# Shaping a nanobody against a putative N-acetylmannosaminyltransferase

The target is a putative N-acetylmannosaminyltransferase from Betaproteobacteria. The site considered here is made of two helical stretches and nearby loops.

Target sequence: MKPDMSGHQASRAEDATLHLFGLPLRNTTLALAAGELLRAAARRQRRNVYFVNAHCVNVAASDAGYDGILRAADLLYADGIGMRIAARVAGEALRDNVNGTDLFPLLCAGAAQAGLELAFIGGRPGVAQACARNMIAAHPGLKVVYVQDGYFPAAQAGAVLEALAQSQARLIFVAMGVPRQEQFIRRHDDALGDTVRLGVGALFDFYSGTMPRAPSMLRRLGMEWLFRLLVEPRRLFRRYVLGNPRFLARVMWRRLLSRATLTHAPLSG

Starting nanobody: QLQLVESGGGLVQAGGSMRLSCAASRNIDFYVMGWHRQAPGKQRELVAKIYEKTEKYADSVKGRFTISRDNTKNTVYLQMNSLKVEDTAVYYCAAFSVDTLENYWGQGTQVTVSS

Predicted complex (target, then binder):
Amino acid sequence: MKPDMSGHQASRAEDATLHLFGLPLRNTTLALAAGELLRAAARRQRRNVYFVNAHCVNVAASDAGYDGILRAADLLYADGIGMRIAARVAGEALRDNVNGTDLFPLLCAGAAQAGLELAFIGGRPGVAQACARNMIAAHPGLKVVYVQDGYFPAAQAGAVLEALAQSQARLIFVAMGVPRQEQFIRRHDDALGDTVRLGVGALFDFYSGTMPRAPSMLRRLGMEWLFRLLVEPRRLFRRYVLGNPRFLARVMWRRLLSRATLTHAPLSG
Amino acid sequence: QLQLVESGGGLVQAGGSMRLSCAASRNIDFYVMGWHRQAPGKQRELVAKIYEKTEKYADSVKGRFTISRDNTKNTVYLQMNSLKVEDTAVYYCAAFSVDTLENYWGQGTQVTVSS
């Protein structure tokens, strides 16, 4: 029996939701996530899409505004080994590591085929443009119709949003880091219109040719964080060396209180 | 498996019109549907595609060809007007699943435009 109809049915929000930290996470695969996002974009459905990893949880635990933004999102995906561990401690299993960086080439391939146009906002000057050139070369027919670095003055935000709206992009990738990218999407939700917006961290750096990805074996083992730490130790030390134990302690403490505390108690509050 | 069956090809005079049909074995709502063509000795090229509200056309056929779909019949059409000898090719129906990222192809139908 071909599973494509059953897989499509299994991607329904009610059937594929896993709760952690009071956040409703989509428990799905990279391929199914890409298809859902591409359909939403084609149907002009407004979707705020975030990838929740251990760092996001640590930030949300001390930032009630950011926690509220995550809880209000249309789609949350579990990203990284920390979230897989938290799910296991809660007695659940994540089907896949649905991180934005691995999802991105699938979205580019599908967007090229479906005629859906992309916009990239964020990164240092030149990085998003290099990413766009590389992805257009890799995906014949792909259109990236707007590119903006993340270093524009706040006074210029209105002009950036107007140009973005005129571009008619259907999927908008915002690479400004946590929590700034999610705050940007939330603040400008109306101006972004009926589009799919994704908070993607350092995504453009990986596809611009300026930052290496971990070997596929390390990524399959959930060790990409270690590889990234080795590549950029000074920048990522606080996040991984200090943040990972903090995250794990939070998971174990909440589970000690109850399974429901780990799964349903908000991070702030 | 999605199955695609083209029909409607044949011989037509330059300047004439022809409509190709592509019957799908399943619901086409979740697929990017399209037409490609391959002239002798050339690579297969996109002619037109349709997904939701979006239609895209090759520059060489804009204004002359129209793609449409009838979801109740699971059928996609290519209306070809003002045909040119250069349009002579085997025309293939294609489907791309946004859910599985897989491509499906029909067997093709010959279109021959005589001068």

Every structure and every effect on binding described here comes from computation, not experiment. Residues are numbered sequentially along each chain, not by an antibody scheme. Each design is made from, and compared with, the best so far, called the incumbent. The first incumbent is the starting nanobody, which cannot be placed reliably on the target.

## Design 1: K56R

The K56R variant shows essentially unchanged predicted binding. The change swaps one positive side chain for another in the binder's CDR2 loop. Neither version has a trustworthy pose, so there are no contacts to compare, and the start remains the incumbent.

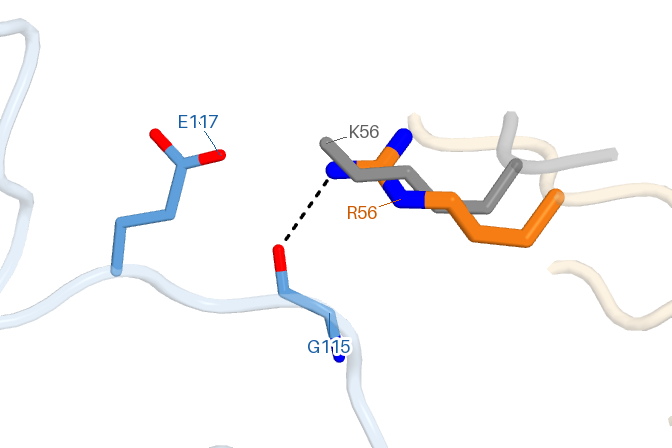
K56R is shown with the old side chain in gray, the new one in orange, and target Gly115 and Glu117 in blue. The close-ups each come from a single predicted structure, whose polar contacts are dashed; the description keeps to bonds found in a majority of the models.

## Design 2: Y51F+K56R

The Y51F+K56R variant is predicted to engage the target more strongly than the incumbent does. A defined pose now appears. In CDR2, Phe51 rests against target Ala42 and Ala114, while Arg56 hydrogen-bonds to the backbone of target Gly115 and forms a salt bridge with Glu117.

Only Y51F separates this design from the previous one, so losing the tyrosine hydroxyl makes the difference, at least with Arg56 present. Plausibly, alanine methyl groups suit a bare ring better than one whose hydroxyl needs a polar partner. Both changes carry forward.

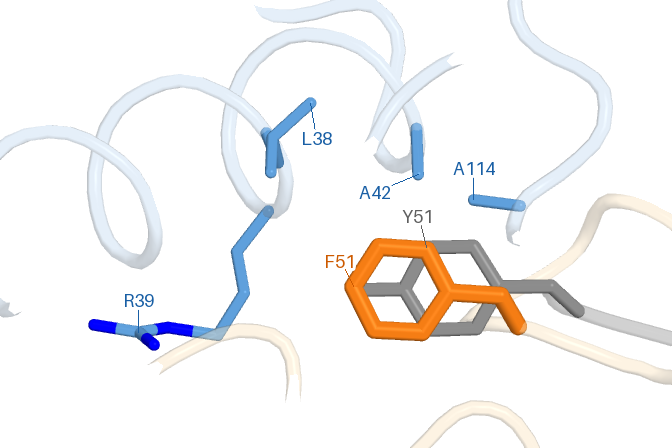
Y51F is shown with target Leu38, Arg39, Ala42 and Ala114.

## Design 3: K53E

The K53E variant is a stronger predicted binder than the incumbent. Lys53 in CDR2 has no persistent contact, and Glu53 only grazes target Ala42. Elsewhere, binder Thr54 gains a hydrogen bond to target Arg170, although binder Arg56 also comes near that like charge.

The direct contact explains little. One possibility is that removing a positive charge helps the loop approach an arginine-rich site. K53E is kept.

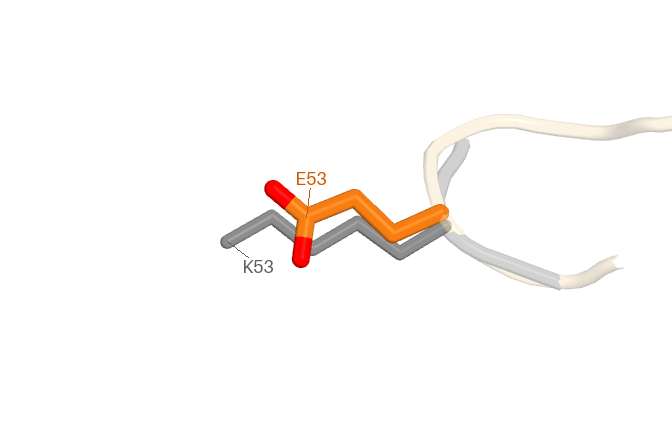
K53E is shown with no target residue near enough to draw.

## Design 4: N103R

N103R likely gives a better binder than the incumbent, as modelled. Asn103 in CDR3 makes no lasting contact, whereas Arg103 hydrogen-bonds to target Gln113. The longer side chain probably brings a donor within reach of that glutamine. This design becomes the incumbent.

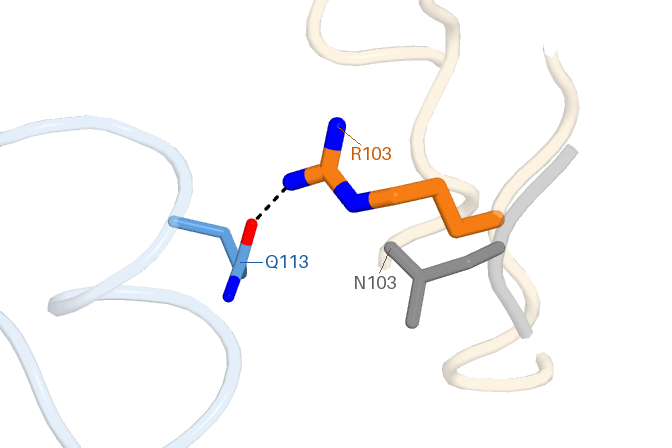
N103R is shown with target Gln113.

## Design 5: R56T

In this binder, R56T reduces predicted binding. Arg56 lies against target Gly115, bonds to its backbone and pairs with Glu117, while Thr56 merely brushes Gly115. Binder Thr54 also loses its hydrogen bonds to target Ala42 and Arg170, and binder Glu52 loses its contact with target Arg39.

A short, neutral side chain avoids the like charge of target Arg170, but that apparently cannot repay the lost salt bridge and neighbouring contacts. Arg56 stays.

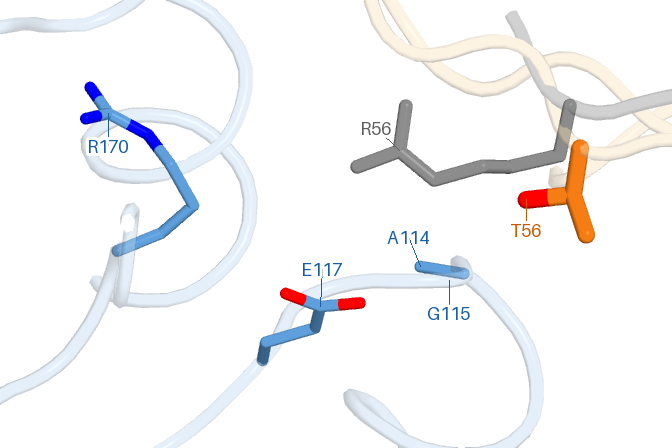
R56T is shown with target Ala114, Gly115, Glu117 and Arg170.

## Design 6: K49S

The K49S variant shows reduced computed binding. Lys49 in CDR2 runs along target Gln113 and hydrogen-bonds to the backbone of Ala112 and Gln113. These lie at the end of a helix, where free carbonyls typically welcome a positive donor. Ser49 hardly reaches Gln113 and seems too short for the role.

Binder Arg56 moves its backbone bond from target Gly115 to Ala112, and binder Val98 meets target Gly35. However, binder Glu52 loses its contact with target Arg39, and binder Thr54 its bond to target Arg170. Lys49 is retained.

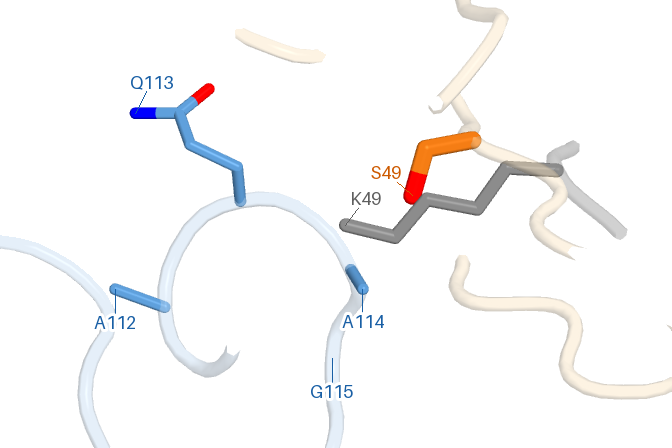
K49S is shown with target Ala112, Gln113, Ala114 and Gly115.

## Design 7: D99L

The D99L variant is predicted to engage the target far more strongly than the incumbent does. Asp99 in CDR3 only skims target His8, Ala31, Gly35 and Arg39, whereas Leu99 settles against Leu32. Other parts of the binder gain too: Asp29 forms a salt bridge with target Arg39, Phe30 meets target Gly35, and Glu53 leans on target Arg43.

A carboxylate is costly to strip of water unless it finds a firm partner. Replacing it with a nonpolar contact probably lets the binder seat better along this helix. D99L carries forward.

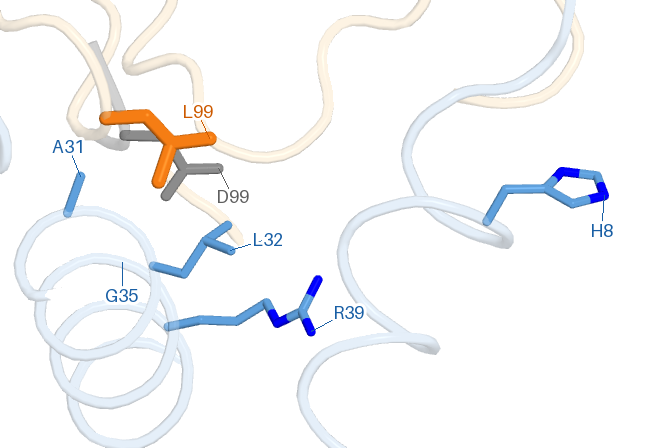
D99L is shown with target His8, Ala31, Leu32, Gly35 and Arg39.

## Design 8: D29Q+F51L

D29Q+F51L is expected to give a far poorer binder than the incumbent. Before the changes, Asp29 in CDR1 pairs with target Arg39, and binder Phe51 nestles among target Leu38, Arg39, Ala42 and Ala114. Afterwards, no reliable pose emerges. A charge and an aromatic ring disappear together, so their effects cannot be separated. Neither change is kept.

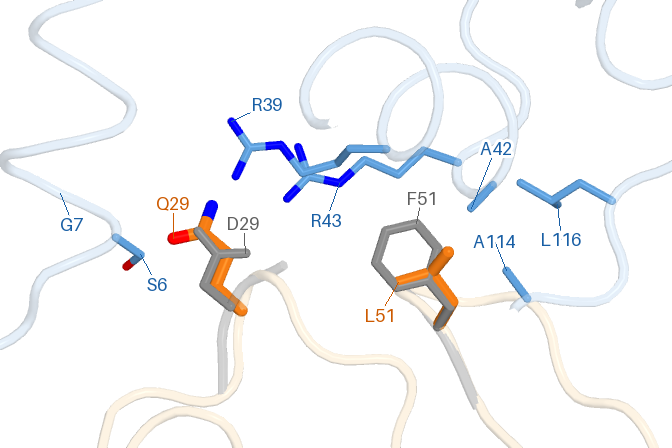
D29Q+F51L is laid onto the earlier design's pose, with target residues including Arg39, Ala42, Arg43 and Ala114.

## Design 9: E53L+R56K

The E53L+R56K variant is about the same as the incumbent in predicted binding. Binder Leu53 keeps the contact with target Arg43 and adds a backbone-to-backbone hydrogen bond with Ala42. Binder Lys56 still lies against target Gly115 and pairs with Glu117, but lacks the backbone bond and the close approach to Arg170. Binder Thr54 loses its bond to that arginine.

This suggests that position 53 need not be acidic and that either long positive side chain can serve at 56, though the changes could offset each other. The incumbent stands.

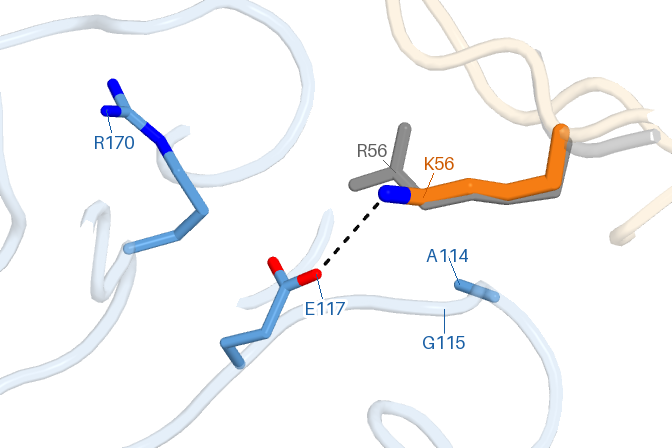
R56K is shown with target Ala114, Gly115, Glu117 and Arg170.

## Design 10: F51R

In this binder, F51R sharply reduces predicted binding. Phe51 spans the target's helical stretches, from Leu38, Arg39 and Ala42 across to Ala114, but with Arg51 the binder can no longer be placed with confidence. The likely cause is the cost of burying a positive charge in a largely nonpolar patch beside a target arginine. Phe51 stays.

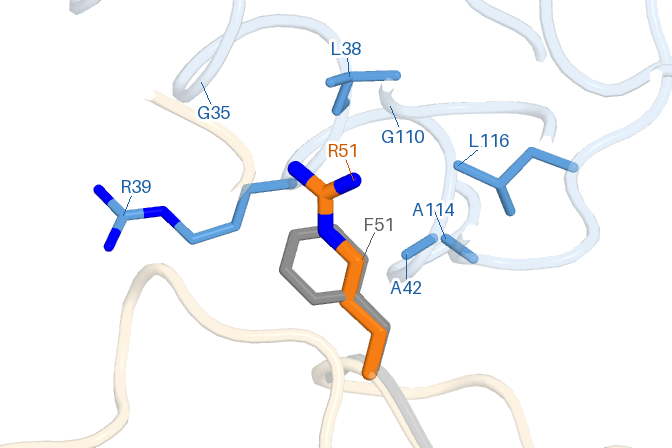
F51R is laid onto the earlier design's pose, with target residues including Leu38, Arg39, Ala42 and Ala114.

## Design 11: F30N+T54V

The F30N+T54V variant shows roughly unchanged modelled binding. Phe30 in CDR1 covers target Gly35, Glu36 and Arg39, while Asn30 makes only glancing contact with Gly35 and Arg39. Binder Val54 preserves threonine's fit against target Ala42 and Leu116 but, lacking a hydroxyl, gives up the hydrogen bonds to the Ala42 backbone and Arg170.

Binder Leu99 gains contact with target Ala31, though the contacts do not fully explain why the losses cost so little. The incumbent is retained.

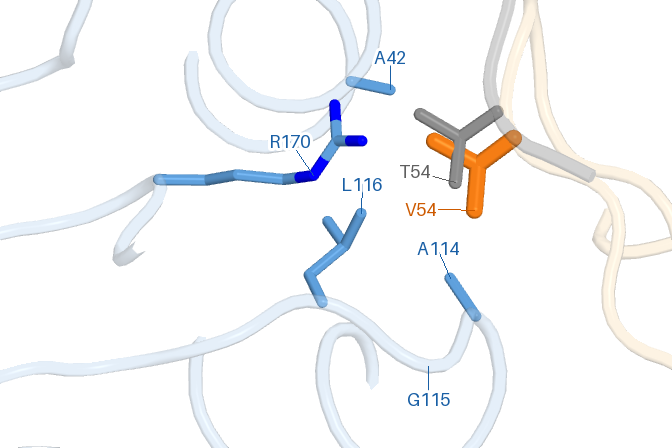
T54V is shown with target Ala42, Ala114, Gly115, Leu116 and Arg170.

## Design 12: T54V+F96W

The T54V+F96W variant is predicted to engage the target about as strongly as the incumbent does. Binder Val54 again keeps the nonpolar contacts and loses the hydrogen bonds. In CDR3, Phe96 touches target Gln113, and the larger Trp96 extends to Ala109 and Gly110 as well. Binder Leu101, however, loses contact with target Ala109, so the bigger ring may simply take over surface already covered. Neither change is adopted.

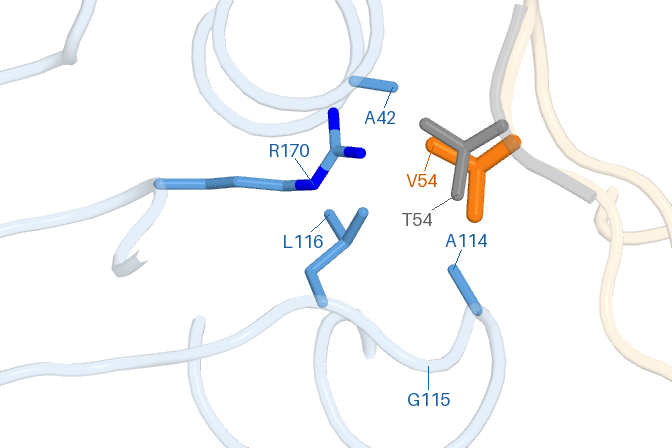
T54V is shown among target residues including Ala42, Leu116 and Arg170.

## Design 13: D29L

D29L is likely on par with the incumbent, as computed. Binder Asp29 forms a salt bridge with target Arg39, and Leu29 instead lies against the same residue. Salt bridges exposed to water often contribute little net energy, which may be why simple packing can substitute. Asp29 remains.

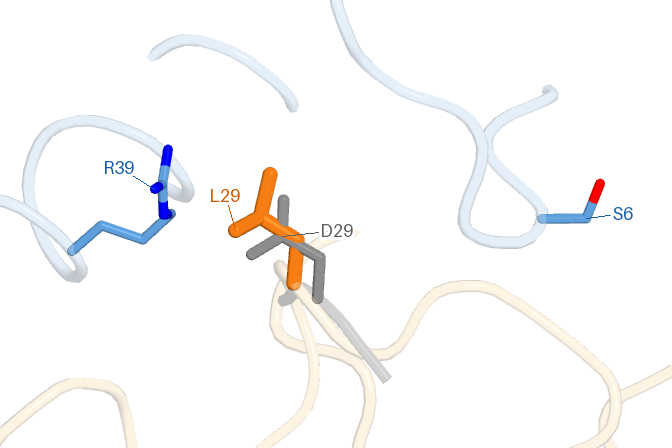
D29L is shown with target Ser6 and Arg39.

## Design 14: F51I+E52W

In this binder, F51I+E52W greatly reduces predicted binding. Of the target residues around Phe51, Ile51 keeps only Ala114. Binder Glu52 lies against target Arg39, Ala42 and Arg43 and forms a salt bridge with the last. Trp52 instead contacts Leu38, Arg39 and Ala42.

Binder Glu53 takes over the salt bridge and Leu99 reaches target Ala31, but binder Lys49 no longer rests against target Gln113, and binder Thr54 parts from target Ala42. A smaller residue beside a much bulkier one may unseat CDR2, though neither change can be blamed alone. Both are dropped.

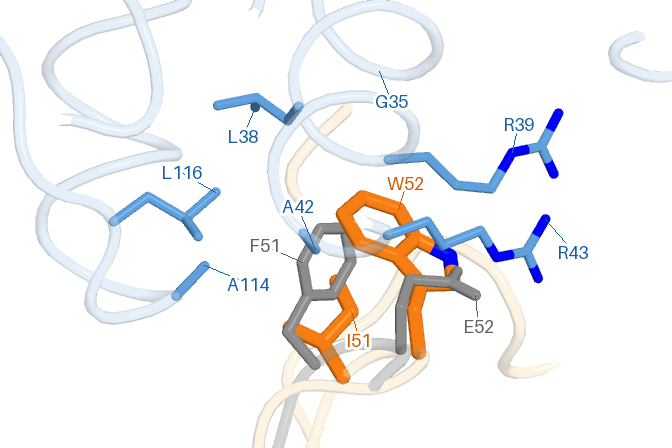
F51I+E52W is shown with target residues including Leu38, Arg39, Ala42, Arg43 and Ala114.

## The resulting nanobody

The best overall is design 7, which carries Y51F+K53E+K56R+D99L+N103R. It is predicted to bind far better than the start, with a confidently modelled interface.

Final sequence: QLQLVESGGGLVQAGGSMRLSCAASRNIDFYVMGWHRQAPGKQRELVAKIFEETERYADSVKGRFTISRDNTKNTVYLQMNSLKVEDTAVYYCAAFSVLTLERYWGQGTQVTVSS

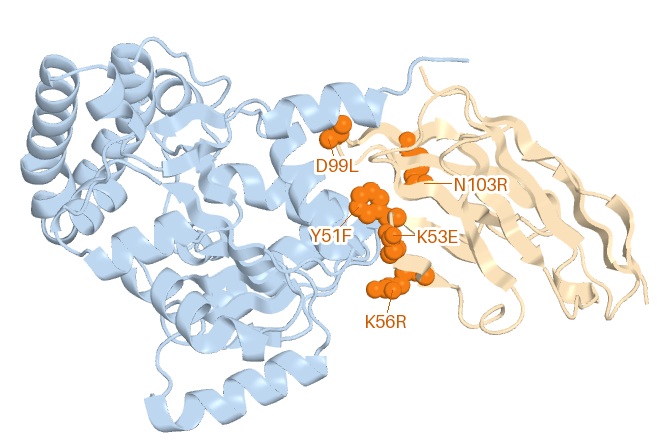
The whole final complex is shown with the target in pale blue, the binder in pale orange, and side chains that differ from the start as orange spheres.

## What this target wants from a binder

The predictions favor nonpolar anchors on the helices: phenylalanine at binder position 51, among target Leu38, Arg39, Ala42 and Ala114, and leucine at 99, against target Leu32. Around these, they favor long positive side chains. Binder Lys49 reaches the backbone of target Gln113, binder Arg103 hydrogen-bonds to the same residue, and arginine (or possibly lysine) at 56 pairs with target Glu117.

Binder positions 29, 30, 54 and 96 appear more tolerant, although only 29 is varied alone. At 53, glutamate is preferred to lysine, and leucine seems acceptable alongside Lys56.

The predictions argue against tyrosine or arginine at 51, aspartate at 99, and short polar residues at 49, 56 or 103. Leucine or isoleucine at 51 and tryptophan at 52 also warrant caution, though each appears only in a paired change.